# Nanobody mutations against a Dyadobacter LuxR-related regulator

Target, a LuxR C-terminal-related transcriptional regulator from Dyadobacter: MHLTKFPSFHSNAVIDGFSCLKPREWKILVLIVNDFTNSEIMNALNLKRRTILNLRNSIGDKLGLKDEHTLAIFASANRDVILFRYNLYRAKSGNQAIVLP

Starting nanobody (VHH): QVKLEESGGGSVQAGGSLRLSCAASGHTSGSRTRGWFRQVPGKEREGVARIQRLLKILWYADSVRDRFTISQDNAKNTVYLQMNSLKLEDTAIYYCTLSDGRFGLTNDGPAVWGQGTQVTVSS

Modelled complex:
């Protein structure tokens, strides 16, 4: 797996995996970074268990991760990069907030 | 250690607007949740709105959703509550709050409370 090398603010290379994330995938990734459990994410986004597992697999595939445990480890280890890329994504997408039910 | 100071309360006619401010003195983390609660005398305090500032995660009570907006000014360490289309039932003491935990999803309640500011809506 080759996701341990992410650009800083000063890098000219951008990891394309983040640019492939769809809006719901971004919401899930941000909630994982904020230590939400699968149950809490299911409730917050009104998703069934199968749907969240499929979306987590999709996120992992887009980020080059091979399994579910790797996504949680990746999120914990790369919090600052994820937050930076999320804020860029929000700016491009109209500054939408995650509004919980 | 952290003190919260509300301002902007007052009296307004139904249908009007008010903007509450909550300045924090002392060190706050953007990962902690700022929010607003309100209390009608004789009733329990209820949550109104919350914001986890770092990730822009928001929550609103159903009774105020679409009428109230929580926002932030990180440079001033201040959180705002814009209250539009005010109703008589919005009359209450409003408290700003600071909470630990995952966007206040735990049942711990706020760790820090402001002194409260009165909002009165009249017909």
């Amino acid at each position: 797996m080759h996701l341990t090398k992410f650009p800083s603010f000063h890098s000219n290379a951008v990891i394309d995996g983040f640019s492939c994330l769809k809006p719901r995938e971004w919401k899930i990734l941000v909630l994982i970074v904020n230590d939400f459990t699968n149950s809490e994410i299911m409730n917050a986004l009104n998703l069934k268990r199968r749907t969240i597992l499929n979306l987590r697999n999709s996120i992992g595939d887009k980020l080059g991760l091979k399994d579910e445990h790797t996504l949680a480890i990746f999120a914990s280890a790369n919090r600052d990069v994820i937050l930076f890329r999320y804020n860029l994504y929000r700016a491009k997408s109209g500054n939408q907030a995650i509004v919980l039910p | 250690q952290v003190k919260l100071e509300e301002s902007g309360g007052g009296s307004v006619q139904a249908g009007g607007s008010l903007r509450l401010s909550c300045a924090a003195s002392g060190h706050t983390s953007g990962s902690r949740t700022r929010g607003w609660f309100r209390q009608v005398p004789g009733k329990e305090r209820e949550g109104v709105a919350r914001i986890q500032r770092l990730l822009k995660i928001l929550w609103y009570a159903d009774s105020v959703r679409d009428r109230f907006t929580i926002s932030q000014d990180n440079a001033k360490n201040t959180v705002y509550l814009q209250m539009n289309s005010l109703k008589l039932e919005d009359t209450a003491i409003y408290y700003c709050t600071l909470s630990d935990g995952r966007f206040g999803l735990t049942n711990d309640g706020p760790a820090v409370w402001g002194q409260g500011t009165q909002v009165t809506v009249s017909s």

Residues are numbered sequentially along each chain, not by an antibody scheme. The target site combined helical residues (Val30, Leu31, Asn34 and several between Arg79 and Arg90) with loop residues (Asp35, Phe36, Asn95 and the hydrophobic tail from Ala97 to Pro101). All structures and binding changes were computed predictions, not experimental observations.

## The binder's CDR2 and CDR3 loops

Each candidate was compared with the baseline, the best design up to that point. The starting nanobody, which could not be placed reliably on the target, was the initial baseline.

The predicted affinity of the K56G/L58I/A111D candidate fell below the baseline's. The mutations removed a positive side chain and added a β-branched one in CDR2, and put an acid in CDR3. Neither design had a dependable pose to explain the loss.

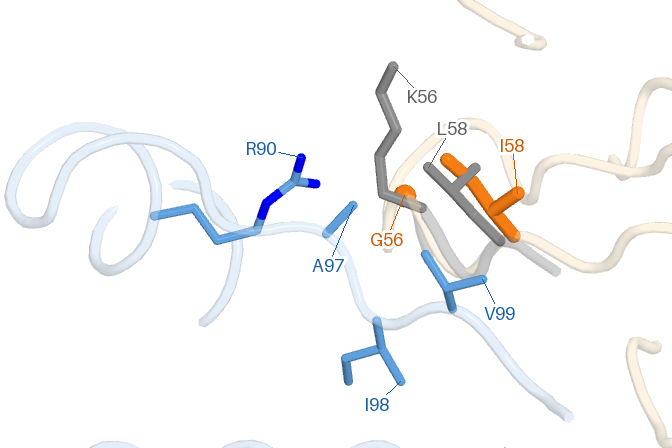
Binder mutations L58I and K56G with target Arg90, Ala97, Ile98 and Val99, showing old side chains in gray, new ones in orange and target residues in blue. Here and below, any dashes link polar atoms that lie close in one sampled model; only those that persist from model to model count as bonds in the text.

The binder bearing Q52H was predicted to engage the target less tightly than the baseline. An imidazole ring replaced a flexible amide in CDR2, but the binding geometry remained unresolved.

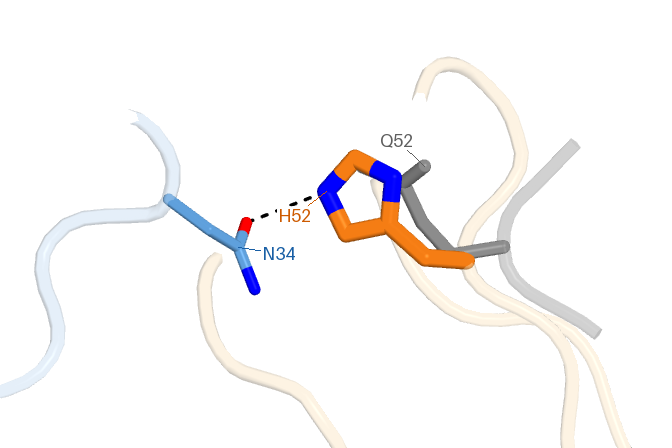
Binder mutation Q52H with target Asn34.

F103R hindered modelled binding. It exchanged an aromatic CDR3 side chain for a positive one, again with no trustworthy contacts to interpret.

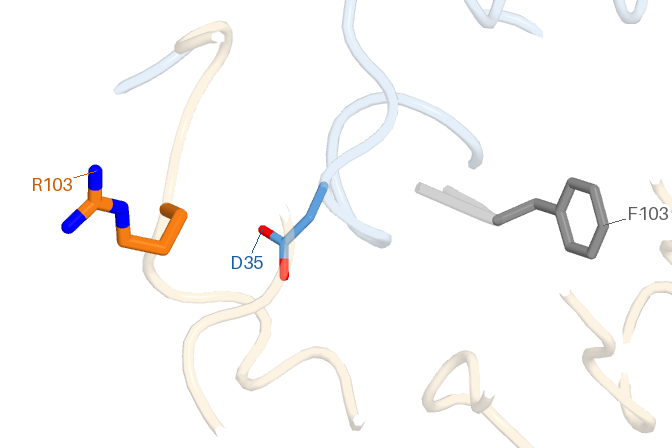
Binder mutation F103R with target Asp35, the old binder laid onto the new pose.

The predicted affinity of K56L/L105P rose above the baseline's, and a defined pose emerged. In CDR2, Leu56 lay against target Arg90 and Ala97 and formed a main-chain hydrogen bond with target Ile98. In CDR3, Pro105 only grazed target Phe36. Leucine plausibly suited the neighbourhood of an arginine better than positively charged lysine had, although neither mutation was tested alone. Both entered the new baseline.

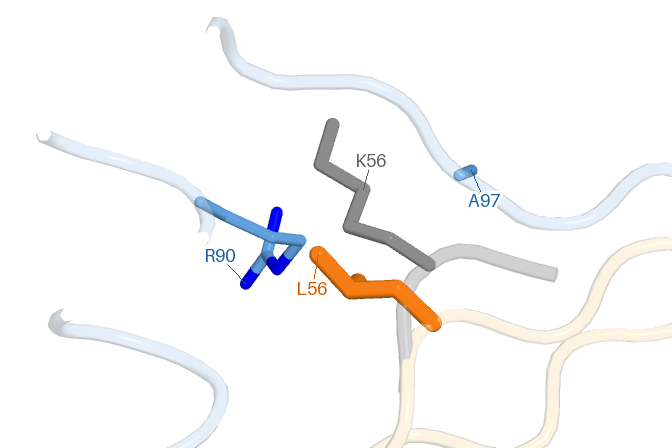
Binder mutation K56L with target Arg90 and Ala97.

## CDR2 and the target's C-terminal tail

The binder bearing I57V/L58I was predicted to bind less tightly than this baseline. Binder Ile57 had rested on target Val30, Asn34 and Leu100, while Leu58 had contacted target Ala97 and Val99 and paired its backbone with Ile98 and Leu100. The candidate had no reliable pose, suggesting that even conservative changes in shape could disturb this strand-like pairing.

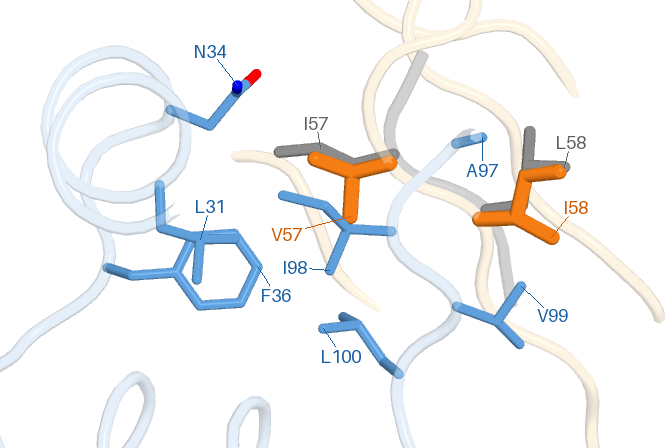
Binder mutations L58I and I57V with target Leu31, Asn34, Phe36 and Ala97 through Leu100.

L56A/G101A/F103W was roughly neutral for predicted binding and was not retained. Binder Ala56 kept the contact with target Ala97 and the backbone bond to Ile98 but no longer reached Arg90, and position 101 still had no steady partner. Where Phe103 had brushed target Asn34, Trp103 packed against target Phe36 and Leu100. Binder Arg32 also gained a salt bridge to target Asp35, and Gln52 a hydrogen bond to target Asn34. Gains and losses may have cancelled.

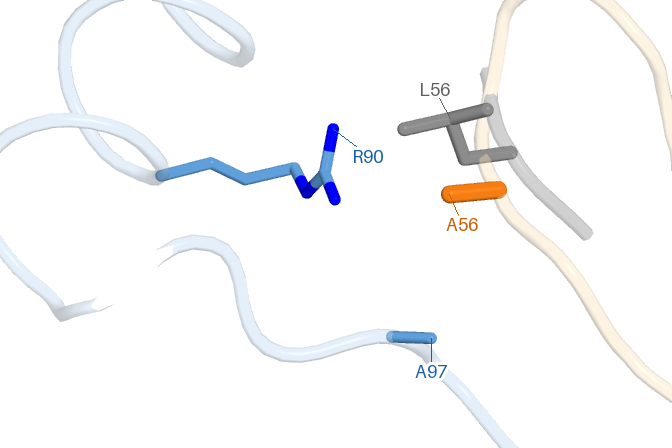
Binder mutation L56A with target Arg90 and Ala97.

The computed affinity of L56I/I57V sank below the baseline's, and the pose became uncertain. Branching nearer the backbone at binder position 56 may have fitted poorly against target Arg90 and Ala97, or the shorter Val57 may have covered less of target Val30, Asn34 and Leu100.

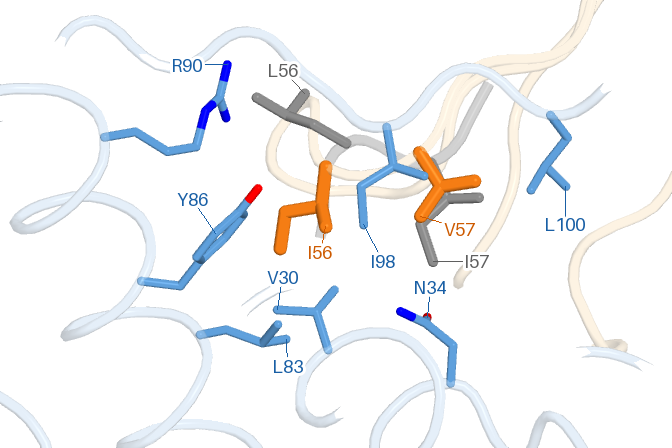
Binder mutations L56I and I57V with target residues including Val30, Asn34, Arg90 and Leu100.

## Around target Asn34, Asp35 and Phe36

The binder bearing T28I/L55V/R102P was expected to hold the target less tightly than the baseline, and it could not be placed with confidence. Of the replaced residues, only Leu55 had made steady contacts, with target Val30, Asn34 and Leu83. Shortening it may have cost packing, but its effect was not isolated.

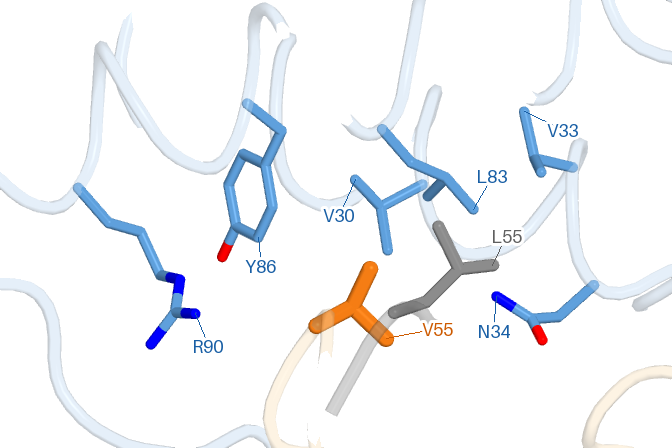
Binder mutation L55V with target residues including Val30, Asn34, Leu83 and Tyr86.

Q52G/G104A impaired predicted binding and left the pose undefined. Binder Gln52 had only skimmed target Asn34, as had Gly104 target Phe36. Such light contacts explained little, although adding one glycine and removing another could have altered the loops' conformations.

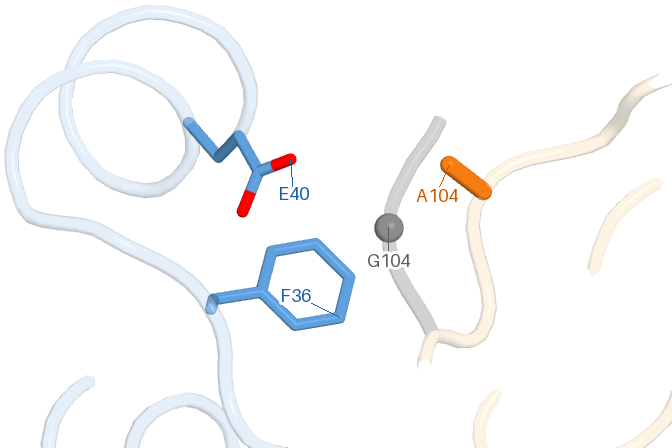
Binder mutation G104A with target Phe36 and Glu40.

With R102P alone, predicted affinity dropped below the baseline's and no dependable pose remained. Binder Arg102 had lacked a stable target contact, so the cause may have been indirect, perhaps proline's restriction of the CDR3 backbone.

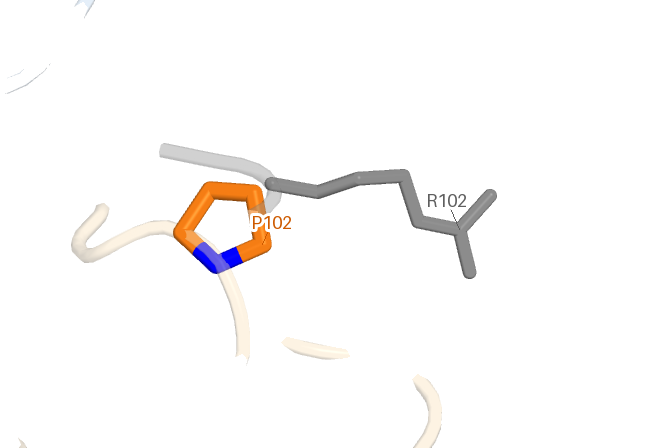
Binder mutation R102P, with no target residue close enough to draw.

The binder bearing L55S/L58I/R102P was predicted to engage the target more tightly, and it became the baseline. Ser55 traded leucine's packing for a hydrogen bond to target Asn34. Ile58 preserved the packing and backbone bonds along the target's tail, and Pro102 lightly touched target Asn34 and Asp35. Binder Gln52 also gained a hydrogen bond to target Asn34, and Ile57 reached target Leu31 and Phe36.

Polar partners plausibly suited the amide of target Asn34, but no single mutation could be credited. R102P had been unfavorable alone, and L58I had appeared only in losing candidates, so their effects may have depended on the surrounding sequence.

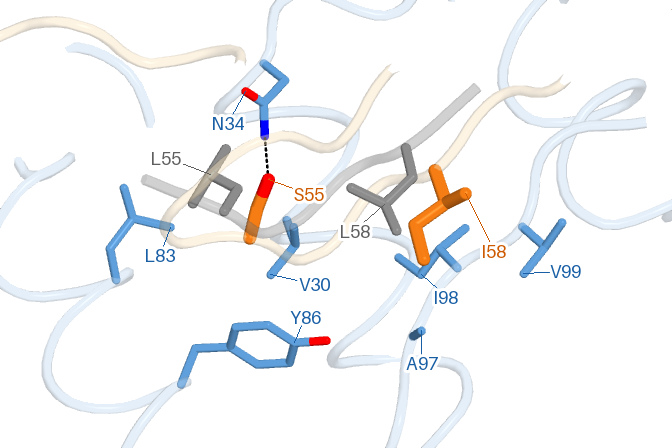
Binder mutations L58I and L55S with target residues including Val30, Asn34, Ala97 and Val99.

D100E left modelled binding about the same and was not kept. The mutation lengthened a CDR3 acid by one methylene, and neither version made a lasting target contact.

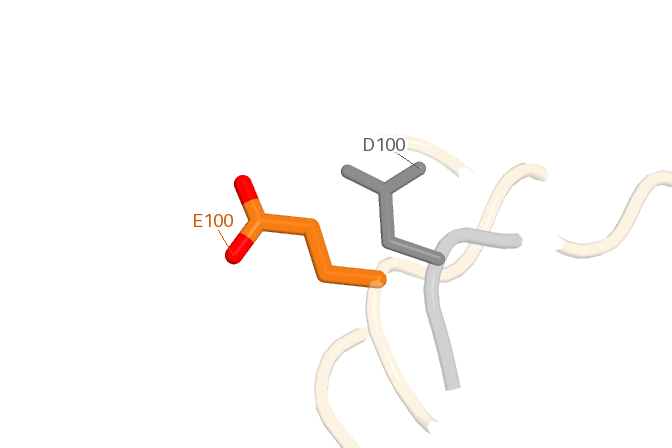
Binder mutation D100E, with no target residue near enough to show.

The predicted affinity of G104R rose far above the baseline's. Binder Gly104 had no steady contact in that design, whereas Arg104 formed a salt bridge with target Asp35 and a hydrogen bond to the backbone of target Asn34. A long, positive hydrogen-bond donor probably suited this pairing of a carboxylate with a nearby carbonyl.

Elsewhere, binder Ser31 gained a hydrogen bond to target Asp80, and Leu54 packed against target Asn87. Ser55 exchanged its bond to target Asn34 for contact with target Tyr86, and Ile57 left target Val30. A like-charge approach between binder Arg32 and target Arg79 also disappeared. G104R was carried forward.

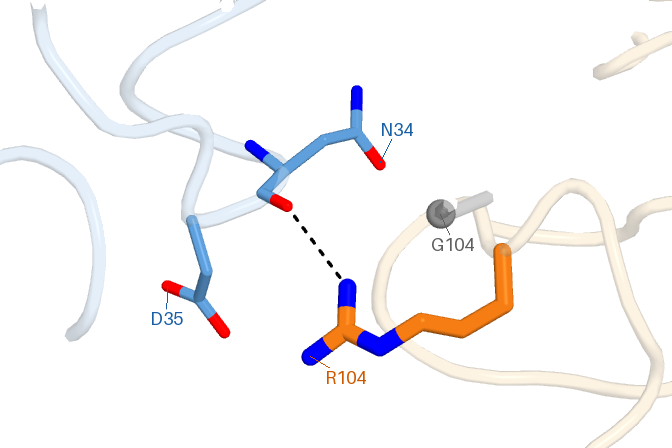
Binder mutation G104R with target Asn34 and Asp35.

## The CDR2 strand and surrounding loops

The binder bearing L56N/I58M was predicted to bind less tightly than the new baseline. Met58 reproduced the contacts of Ile58. Asn56, however, made only glancing contacts, giving up leucine's packing against target Arg90, Asn95 and Ala97 and the backbone bond to Ile98. Binder Ser31 and Gln52 lost their hydrogen bonds, while Arg32 gained a salt bridge to target Asp35 but again approached target Arg79. The contacts implicated the polar residue at position 56, although it was not tested separately.

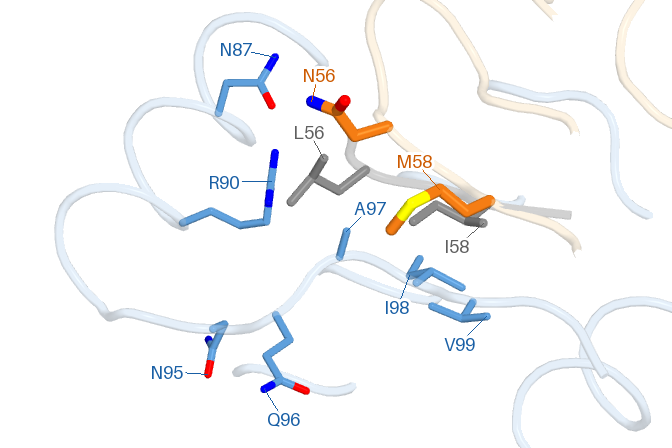
Binder mutations I58M and L56N with target Asn87, Arg90 and Asn95 through Val99.

R34M severely hindered predicted binding, although neither side chain at this CDR1 position steadily touched the target. Binder Arg104 lost its bond to the backbone of target Asn34, while Ser55 and Ile57 gained some packing. These shifts did not readily explain so large a loss. Binder Arg34 may have supported the nanobody's own loops.

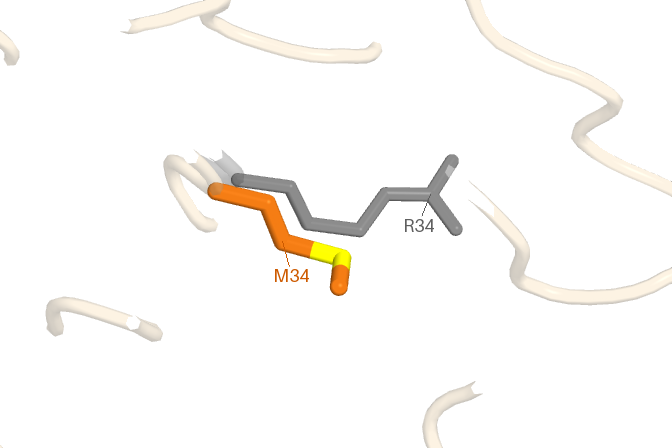
Binder mutation R34M, with no target residue within drawing range.

The computed affinity of I57G/P102Q/R104L fell far below the baseline's, with no reliable pose. Glycine removed the side chain that had packed against target Ile98 and Leu100. Glutamine replaced a proline that by now rested on target Asn34, Asp35 and Arg79, and leucine could not form a salt bridge with Asp35. Any of these changes could have contributed.

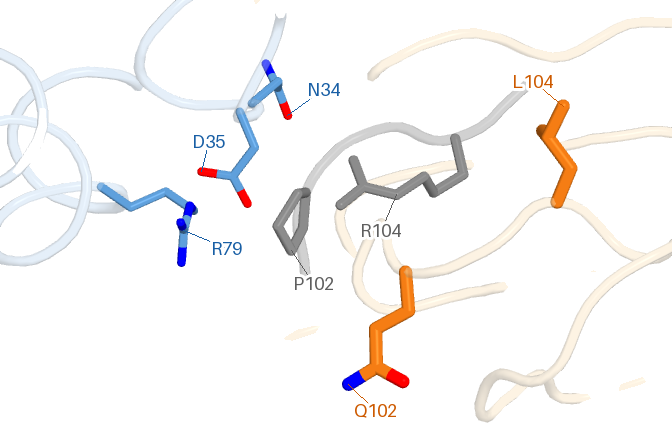
Binder mutations P102Q and R104L with target Asn34, Asp35 and Arg79, the variant laid onto the earlier design's pose.

The binder bearing I58F was predicted to engage the target far less tightly than the baseline. Phe58 kept the backbone pairing and the contact with target Val99, and even added target Ala97. However, binder Ser31 lost its bond to target Asp80, and Leu54 lost its packing on target Asn87 and its backbone hydrogen bond to target Arg90. Binder Ser55 and Ile57 regained contact with target Asn34. The bulky ring may have shifted the binder, sacrificing distant contacts while preserving local ones.

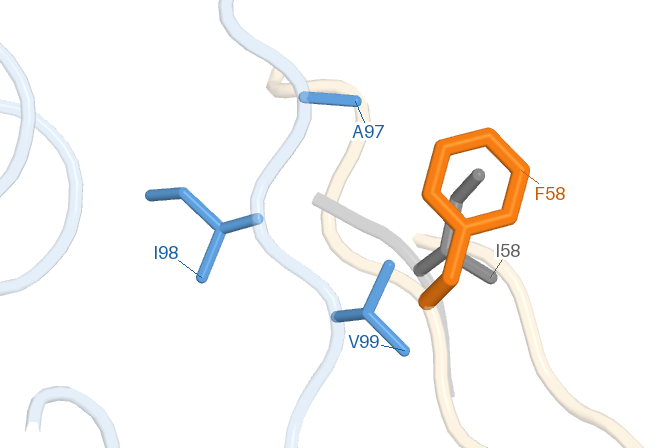
Binder mutation I58F with target Ala97, Ile98 and Val99.

T106S was essentially neutral for modelled binding, and the baseline stood. It removed a methyl group at a CDR3 position that had no persistent target contact before or after.

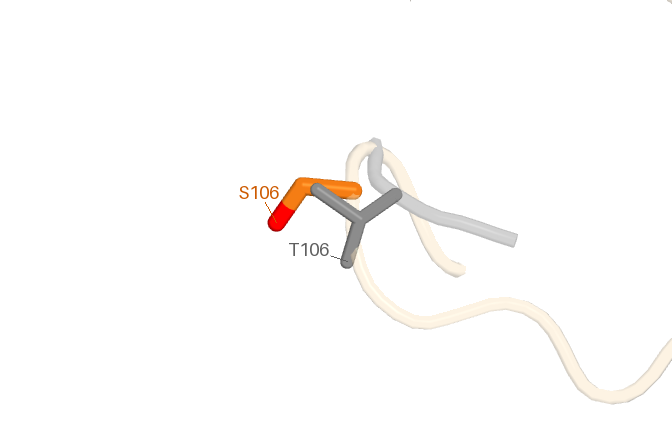
Binder mutation T106S, with no target residue close enough to appear.

## The assembled interface

The best design carried L55S/K56L/L58I/R102P/G104R/L105P. It had a confidently modelled interface and was predicted to bind far better than the starting nanobody.

Final sequence: QVKLEESGGGSVQAGGSLRLSCAASGHTSGSRTRGWFRQVPGKEREGVARIQRLSLIIWYADSVRDRFTISQDNAKNTVYLQMNSLKLEDTAIYYCTLSDGPFRPTNDGPAVWGQGTQVTVSS

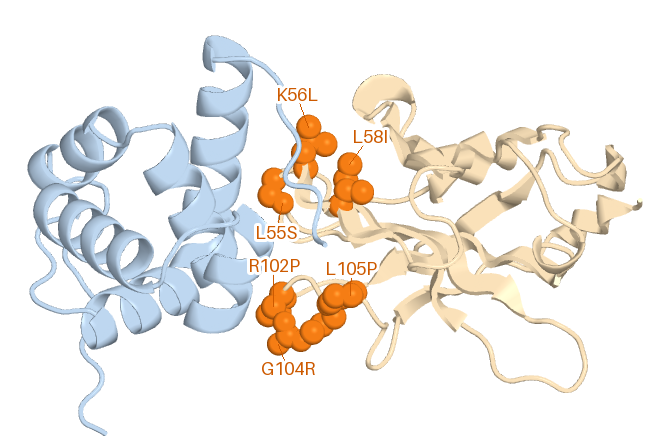
The whole final complex, with the target in pale blue, the binder in pale orange and side chains that differ from the start as orange spheres.

The predictions favored a CDR2 that paired its backbone with target Ile98 and Leu100 and presented medium-sized aliphatic side chains: leucine at 56, isoleucine at 57 and, in this background, isoleucine at 58. Binder Trp59, Tyr60 and Arg65 extended the contact along the target's tail. Against the helices, binder Leu54 and the small Ser55 supplied packing, while polar Ser31 and Gln52 bonded to target Asp80 and Asn34, respectively. In CDR3, the clearest preference was for arginine at 104 opposite target Asp35, beside Pro102 and an aromatic Phe103 that spanned target Asn34 and Leu100.

The predictions disfavored phenylalanine at binder position 58 and methionine in place of binder Arg34. On the weaker evidence of combined mutations, they also disfavored lysine or asparagine at 56 and smaller side chains at 57. Proline at 102 was part of a predicted gain only when introduced with L55S/L58I.